Designing a minibinder against a TusA family protein

The target is a sulfurtransferase of the TusA family from Asticcacaulis, or possibly one domain of it.

Target sequence: MNEPEHFIDARGHRCPVPTLKLRKYLESLSAEAQVTLWADDPMVQIDVPHFCIKNNYILESSYKTDEFWVFVVTCAPRIKPYLMGVTSV

The starting binder is a helical protein of 77 residues: HNKYLNMSKKELVKEAIIALEIFEKEFKSMEYSKDLAKDKDEIIEEFKKTGKLSKNEEMFLIGLAQFVAEEIKKMLQ

Backbone model:
Amino acid sequence: MNEPEHFIDARGHRCPVPTLKLRKYLESLSAEAQVTLWADDPMVQIDVPHFCIKNNYILESSYKTDEFWVFVVTCAPRIKPYLMGVTSV
Amino acid sequence: HNKYLNMSKKELVKEAIIALEIFEKEFKSMEYSKDLAKDKDEIIEEFKKTGKLSKNEEMFLIGLAQFVAEEIKKMLQ
């Protein structure tokens, strides 16, 4: 029943600001973590899942409250099988 | 309510194709990137070949269809 440790309130902002905040937060983490994002721009319904696909984050859940959307994203950017031949750092 | 969560994956892809056409016609914006359009097409084509969608891909198609449906409702009110 713990509150999320990593939380971003992006309500009141329009795209692309919610995903820019999410990216900056996720890039600052040094280990696997779960981040909760609140946003009310309806475009986030497209923008957040697309961001997760492009950056290999895991969108664990998304749902709408009466007033805004909630996204839970796991930072698990690991070496993908397709990327293993590139040897990135 | 979110009817797209109860659709088969095949029905969802069909709805997402329709939503994509509407989105490009009615909601074109500077924020809609070439990458977004390309990624939708690739997801749909891979689904046609394999019958599979990842969780992220499913959420993306649901989000697209849901966004378009909601915006059309606003235009009709």
């Amino acid at each position: 029943m713990n509150e999320p440790e990593h939380f971003i309130d992006a309500r009141g902002h329009r795209c692309p600001v919610p995903t820019l905040k999410l990216r900056k937060y996720l890039e600052s983490l040094s280990a696997e973590a779960q981040v909760t994002l609140w946003a009310d721009d309806p475009m986030v319904q497209i923008d957040v899942p697309h961001f997760c696909i492009k950056n290999n984050y895991i969108l664990e859940s998304s749902y709408k409250t009466d007033e805004f959307w909630v996204f839970v994203v796991t930072c698990a950017p690991r070496i993908k099988p397709y990327l293993m031949g590139v040897t990135s750092v | 309510h979110n009817k797209y969560l109860n659709m088969s994956k095949k029905e969802l892809v069909k709805e997402a194709i329709i939503a994509l056409e509407i989105f490009e016609k009615e909601f074109k914006s500077m924020e809609y990137s070439k990458d977004l359009a390309k990624d939708k097409d690739e997801i749909i084509e891979e689904f046609k070949k394999t019958g599979k969608l990842s969780k992220n891909e499913e959420m993306f198609l649901i989000g697209l269809a849901q966004f378009v449906a909601e915006e059309i409702k606003k235009m009709l009110q």

The site is a helical stretch of the target from P42 to K54, followed by loop residue Y57 and a strand from I58 to S62. Every structure and outcome here is a computed prediction, and none is a laboratory measurement.

The first variant combines D35E and Q66S. Binder D35, in helix 2, only grazes target H50 and K54, while Q66, in helix 3, hydrogen-bonds to target Q45. The variant is a keeper, predicted to bind better. E35 rests against H50, probably thanks to its longer reach, S66 hardly meets Q45, and binder Y32 gains a hydrogen bond to target D47. Both substitutions carry forward, though their contributions cannot be separated.

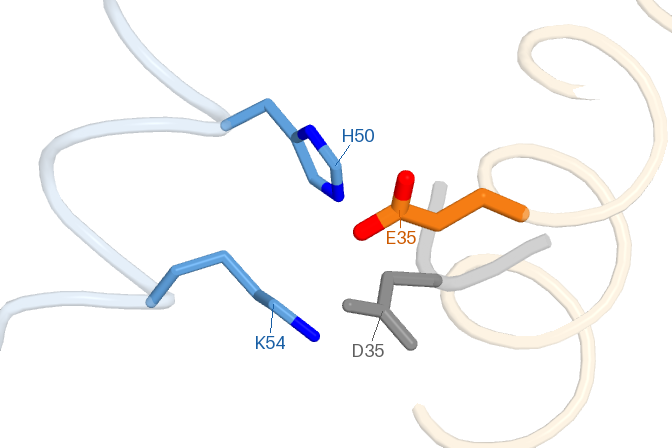
D35E near target H50 and K54, with the old side chain gray, the new one orange and target residues blue. In every panel, a dashed line is a polar contact in that particular model; only those that persist from model to model count as bonds in the text.

Next come F60M and F67I in helix 3. Binder F60 lies against target I46, H50 and I53, and F67 against P42, M43 and I46. Set against the best design so far, the variant's predicted binding is inferior. M60 keeps its neighbors, but I67 trades P42 for Q45, and binder E70 loses its hydrogen bond to Q45. Broad aromatic rings may cover this greasy surface better.

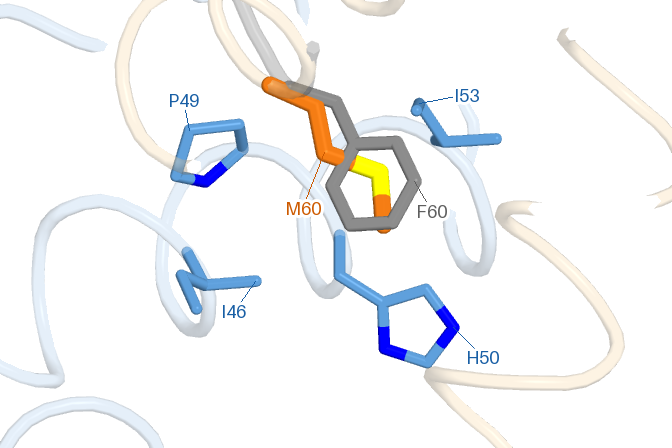
F60M with target I46, P49, H50 and I53.

Y32F, E57Y and E70Q change a binder tyrosine touching target M43 and D47, a glutamate brushing I53 and the glutamate bonded to Q45. Grafting them on loosens the predicted grip. Y57 settles against I53 and Q70 keeps the bond, but F32 has no lasting contact. The missing hydroxyl, which bonded to D47, is a plausible cause.

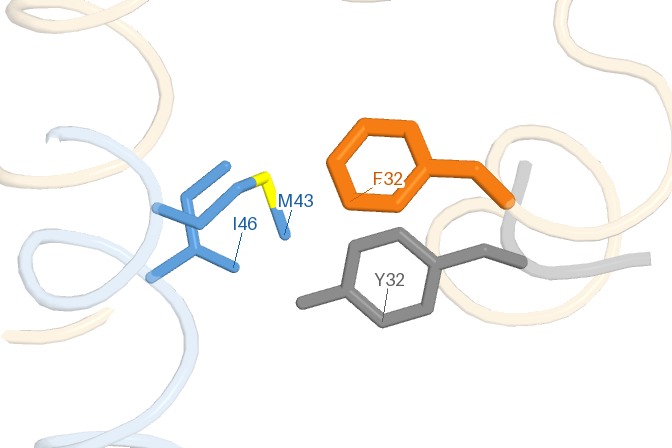
Y32F near target M43 and I46, with the old binder laid onto the new pose.

D39I and F60P replace binder D39, which hydrogen-bonds to target H50 and forms a salt bridge with K54, and the ring over I46, H50 and I53. For predicted binding, the pair is severely detrimental. No reliable bound arrangement emerges. Proline probably disrupts helix 3, and isoleucine cannot make the aspartate's polar contacts.

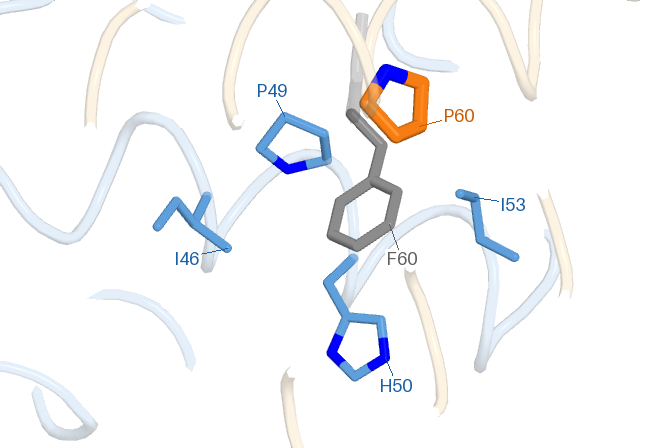
F60P with target I46, P49, H50 and I53, the variant laid onto the earlier design's pose.

E70K reverses the charge of the binder residue bonded to target Q45. This variant is one to drop, with weaker predicted binding. The hydrogen bond is gone, and the lysine sits near target K64, where like charges probably repel.

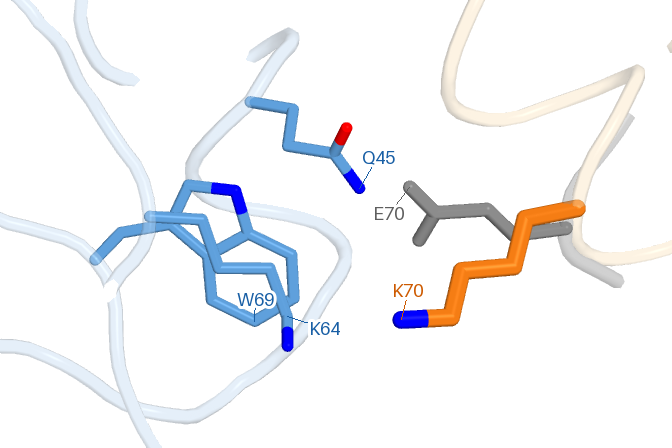
E70K with target Q45, K64 and W69.

N56K comes with E70N. Binder N56 touches target I53 and hydrogen-bonds to the backbone of Y57 and L59, while E70 bonds to Q45. Compared with the best design so far, predicted binding is far inferior, and the binder finds no dependable placement. Asparagine can both donate and accept hydrogen bonds along an exposed backbone, a role lysine is unlikely to fill.

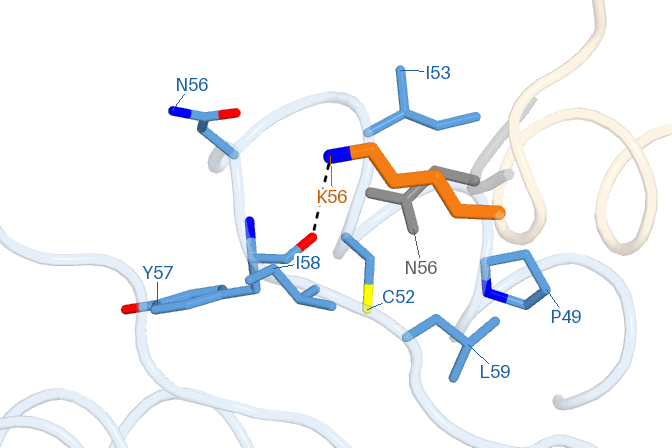
N56K beside target I53, Y57 and L59.

L64K, E70S and E71D alter helix 3 where it meets target I46, Q45 and, faintly, P42. Together they greatly loosen the predicted grip, leaving no trustworthy complex. A charge pressed against oily I46 could be costly, although the other two substitutions may share the blame.

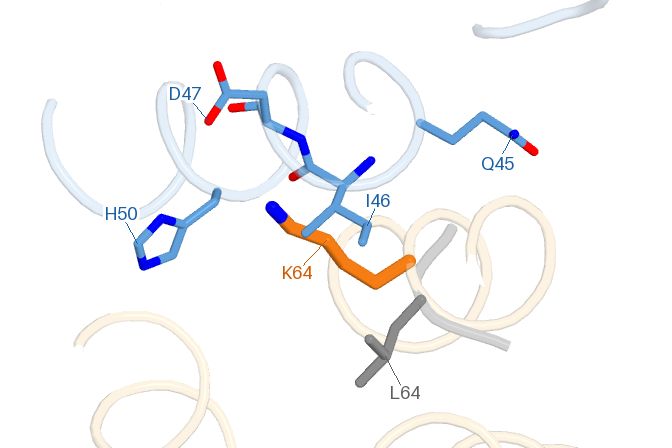
L64K near target Q45, I46, D47 and H50, the variant laid onto the earlier design's pose.

D39N removes the charge from the binder residue paired with target H50 and K54. As far as predicted binding goes, it is neutral and is not kept. N39 still leans on H50 but loses the hydrogen bond and salt bridge, which suggests that both are dispensable.

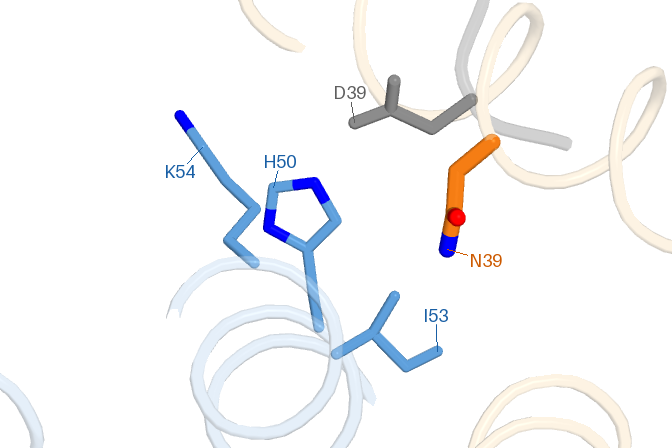
D39N with target H50, I53 and K54.

E70R again replaces the binder's link to target Q45. The variant is predicted to bind worse and is dropped. Arginine reaches target W69, but it also brings positive charge close to target K64, as lysine did, supporting the idea of repulsion.

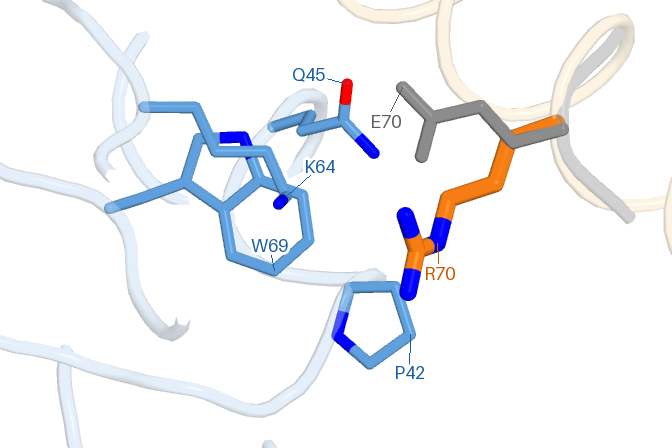
E70R with target P42, Q45, K64 and W69.

F23Y and F60Y add hydroxyls to two binder rings: F23, in helix 1, against target M43 and I46, and F60 against I46, H50 and I53. Measured against the best design so far in the model, binding is far inferior. Y60 keeps its neighbors, but Y23 loses steady contact. These largely nonpolar spots may accommodate a hydroxyl poorly.

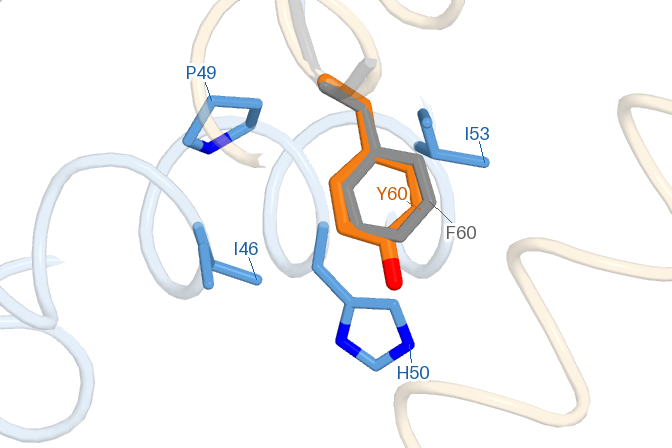
F60Y with target I46, P49, H50 and I53.

D39H, L64A and E70D change the binder's partners for target H50 and K54, for I46, and for Q45. Adding them sharply weakens the predicted grip. H39 touches H50 and I53, and D70 still bonds to Q45. However, A64 scarcely reaches I46 and binder F60 loses it too, so poorer coverage of I46 may be the problem.

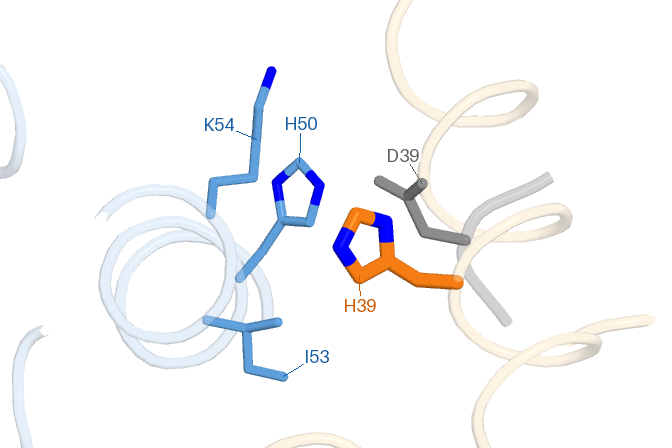
D39H with target H50, I53 and K54.

K40L changes a helix 2 residue with no stable target contact. For predicted binding it is beneficial, and it joins the best design so far. The leucine makes no stable contact either, so the contacts do not explain the gain.

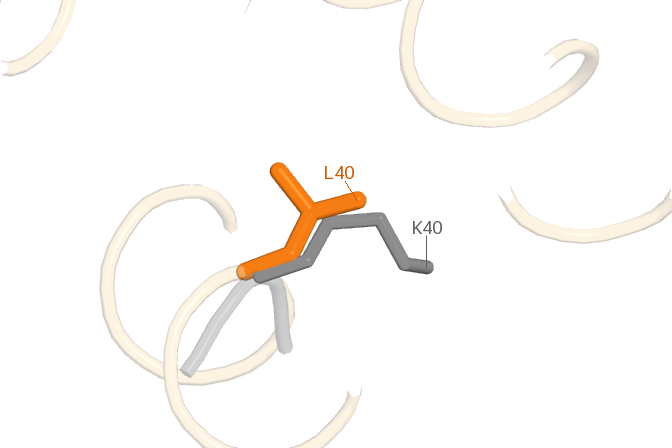
K40L, with no target residue close enough to be drawn.

L36E and L64Y replace two binder leucines, the first against target I46 and H50, the second against I46. The prediction is no gain, no loss, and neither is kept. Both new residues retain those contacts, but E36 approaches the like charge of target D47, and binder F23 loses M43 and I46. The larger ring might offset these costs.

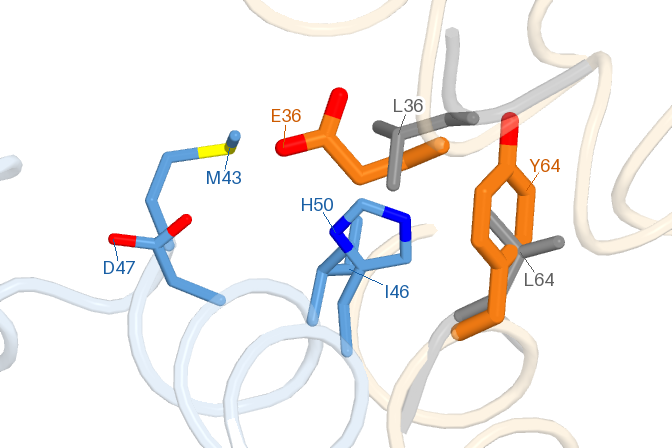
L36E and L64Y with target M43, I46, D47 and H50.

G63S adds a side chain where helix 3 skims target Q45 and I46. Beside the best design so far, its predicted binding is far inferior. Serine meets target P49, while binder N56 loses I53, F60 loses I46 and E70 loses its bond to Q45. Glycine probably allows a close approach that even serine obstructs.

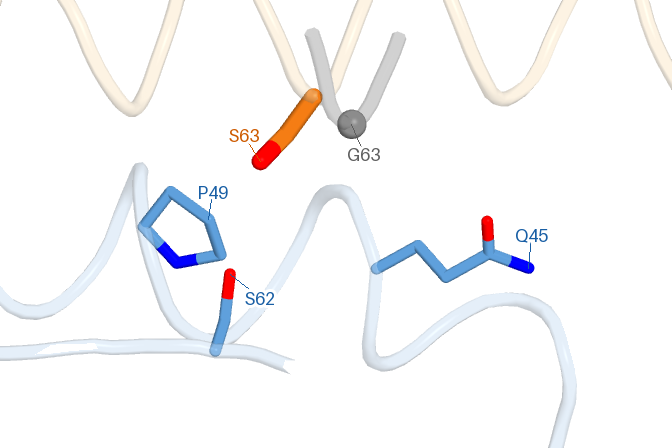
G63S with target Q45, P49 and S62.

L5E and F27N change binder loop residues without steady target contacts, and D39Q changes the partner of target H50 and K54. Grafting on all three improves the predicted grip, and they carry forward. Q39 keeps a hydrogen bond to H50 and reaches I53, while binder E35 now pairs with K54. E5 grazes target S62 and N27 stays clear. Glutamine's length may help, but no variant isolates it.

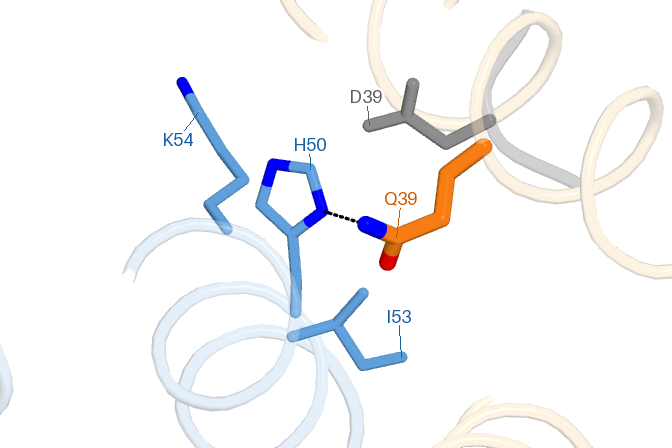
D39Q with target H50, I53 and K54.

E5S, L36K and E57D alter the binder's light touch on target S62, its packing against I46 and H50, and its light touch on I53. The set is strongly detrimental to predicted binding, with no credible docked structure. Lysine may sit badly beside I46 and H50, but charge alone is a doubtful explanation, since a variant with glutamate there held steady.

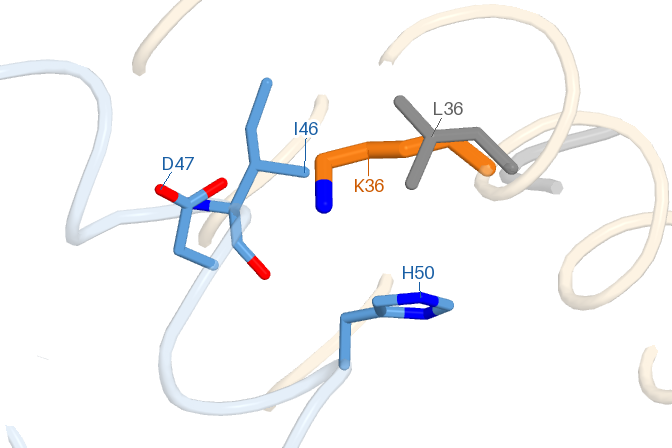
L36K near target I46, D47 and H50, the variant laid onto the earlier design's pose.

F23L and M59L put leucine where the binder meets target M43 and I46, and target L59 and S61. This variant is dropped, as it is predicted to bind worse. L23 only brushes I46, and the leucine at binder position 59 trades S61 for S62. Leucine may be too short to stand in for F23.

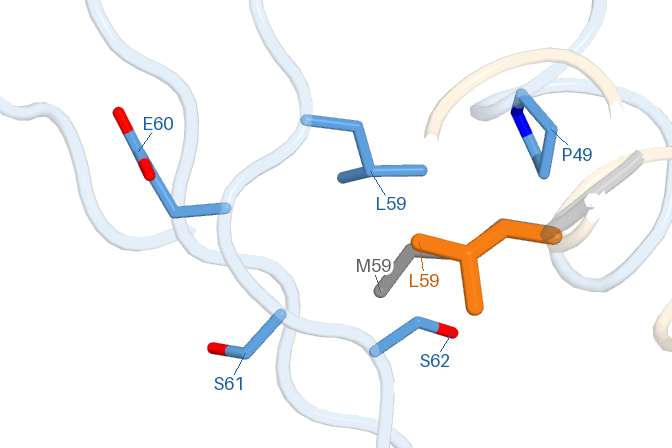
M59L with target P49, L59, E60, S61 and S62.

F23Y, E35Y and E57Y replace the binder's ring on target M43 and I46, its polar link to H50 and K54, and its slight contact with I53. Against the best design so far, predicted binding is far inferior. Y57 lies against I53, but Y23 keeps only M43, and Y35 makes neither the hydrogen bond nor the salt bridge. Those losses probably outweigh the added contact.

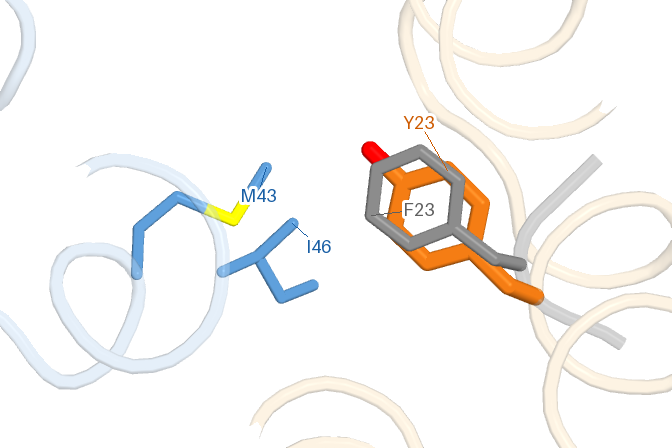
F23Y with target M43 and I46.

K55P and N56F change the binder's hold on the strand. K55 bonds to target E60 through both backbone and side chain, and N56 to the backbone of Y57 and L59. The pair greatly loosens the predicted grip, and no convincing complex forms. Neither new side chain can supply those hydrogen bonds, a likely reason.

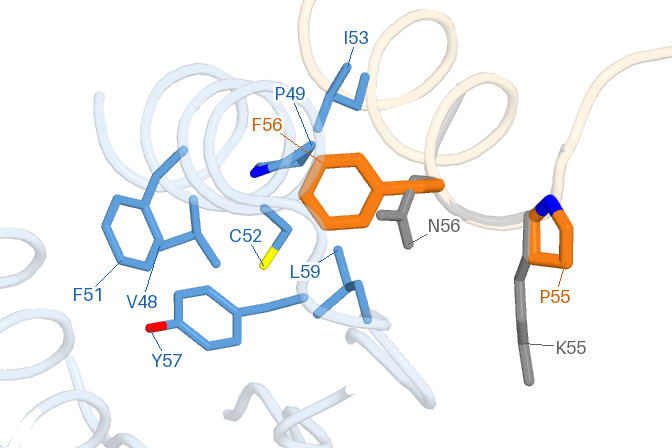
K55P and N56F near target I53, Y57 and L59, the variant laid onto the earlier design's pose.

The best design overall carries L5E, F27N, D35E, D39Q, K40L and Q66S. It is predicted to bind far better than the start, with a confidently modelled interface.

Final sequence: HNKYENMSKKELVKEAIIALEIFEKENKSMEYSKELAKQLDEIIEEFKKTGKLSKNEEMFLIGLASFVAEEIKKMLQ

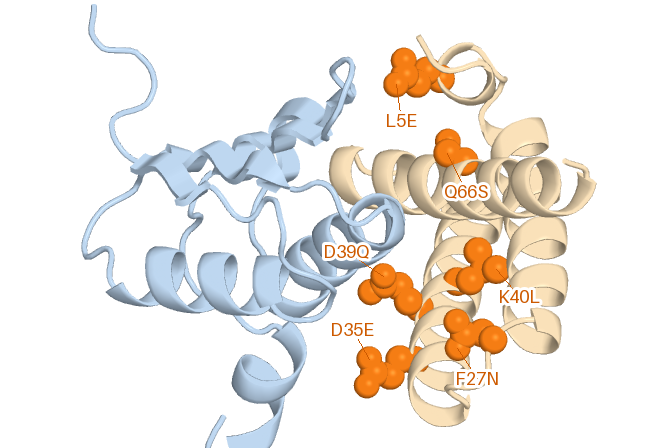
The final complex, with the target pale blue, the binder pale orange and side chains that differ from the start as orange spheres.

The predictions favor a binder that covers target P42, M43, I46, P49 and I53 with nonpolar side chains: phenylalanine at binder positions 23, 60 and 67, supported by leucine at 36 and 64, with glycine at 63 leaving room for a close fit. Around that core they favor specific polar partners. Binder Y32 bonds to target D47, E35 and Q39 to H50, and E35 also to K54. Along the strand, binder K55 pairs with target E60, N56 bonds to the exposed backbone, and M59 covers L59 and S61.

The clearest things to avoid, each tested alone, are a side chain at binder position 63 and positive charge at 70, near target K64. Combined substitutions also caution against proline in helix 3, replacing N56 or the phenylalanines, and putting lysine or alanine in place of the leucines beside I46.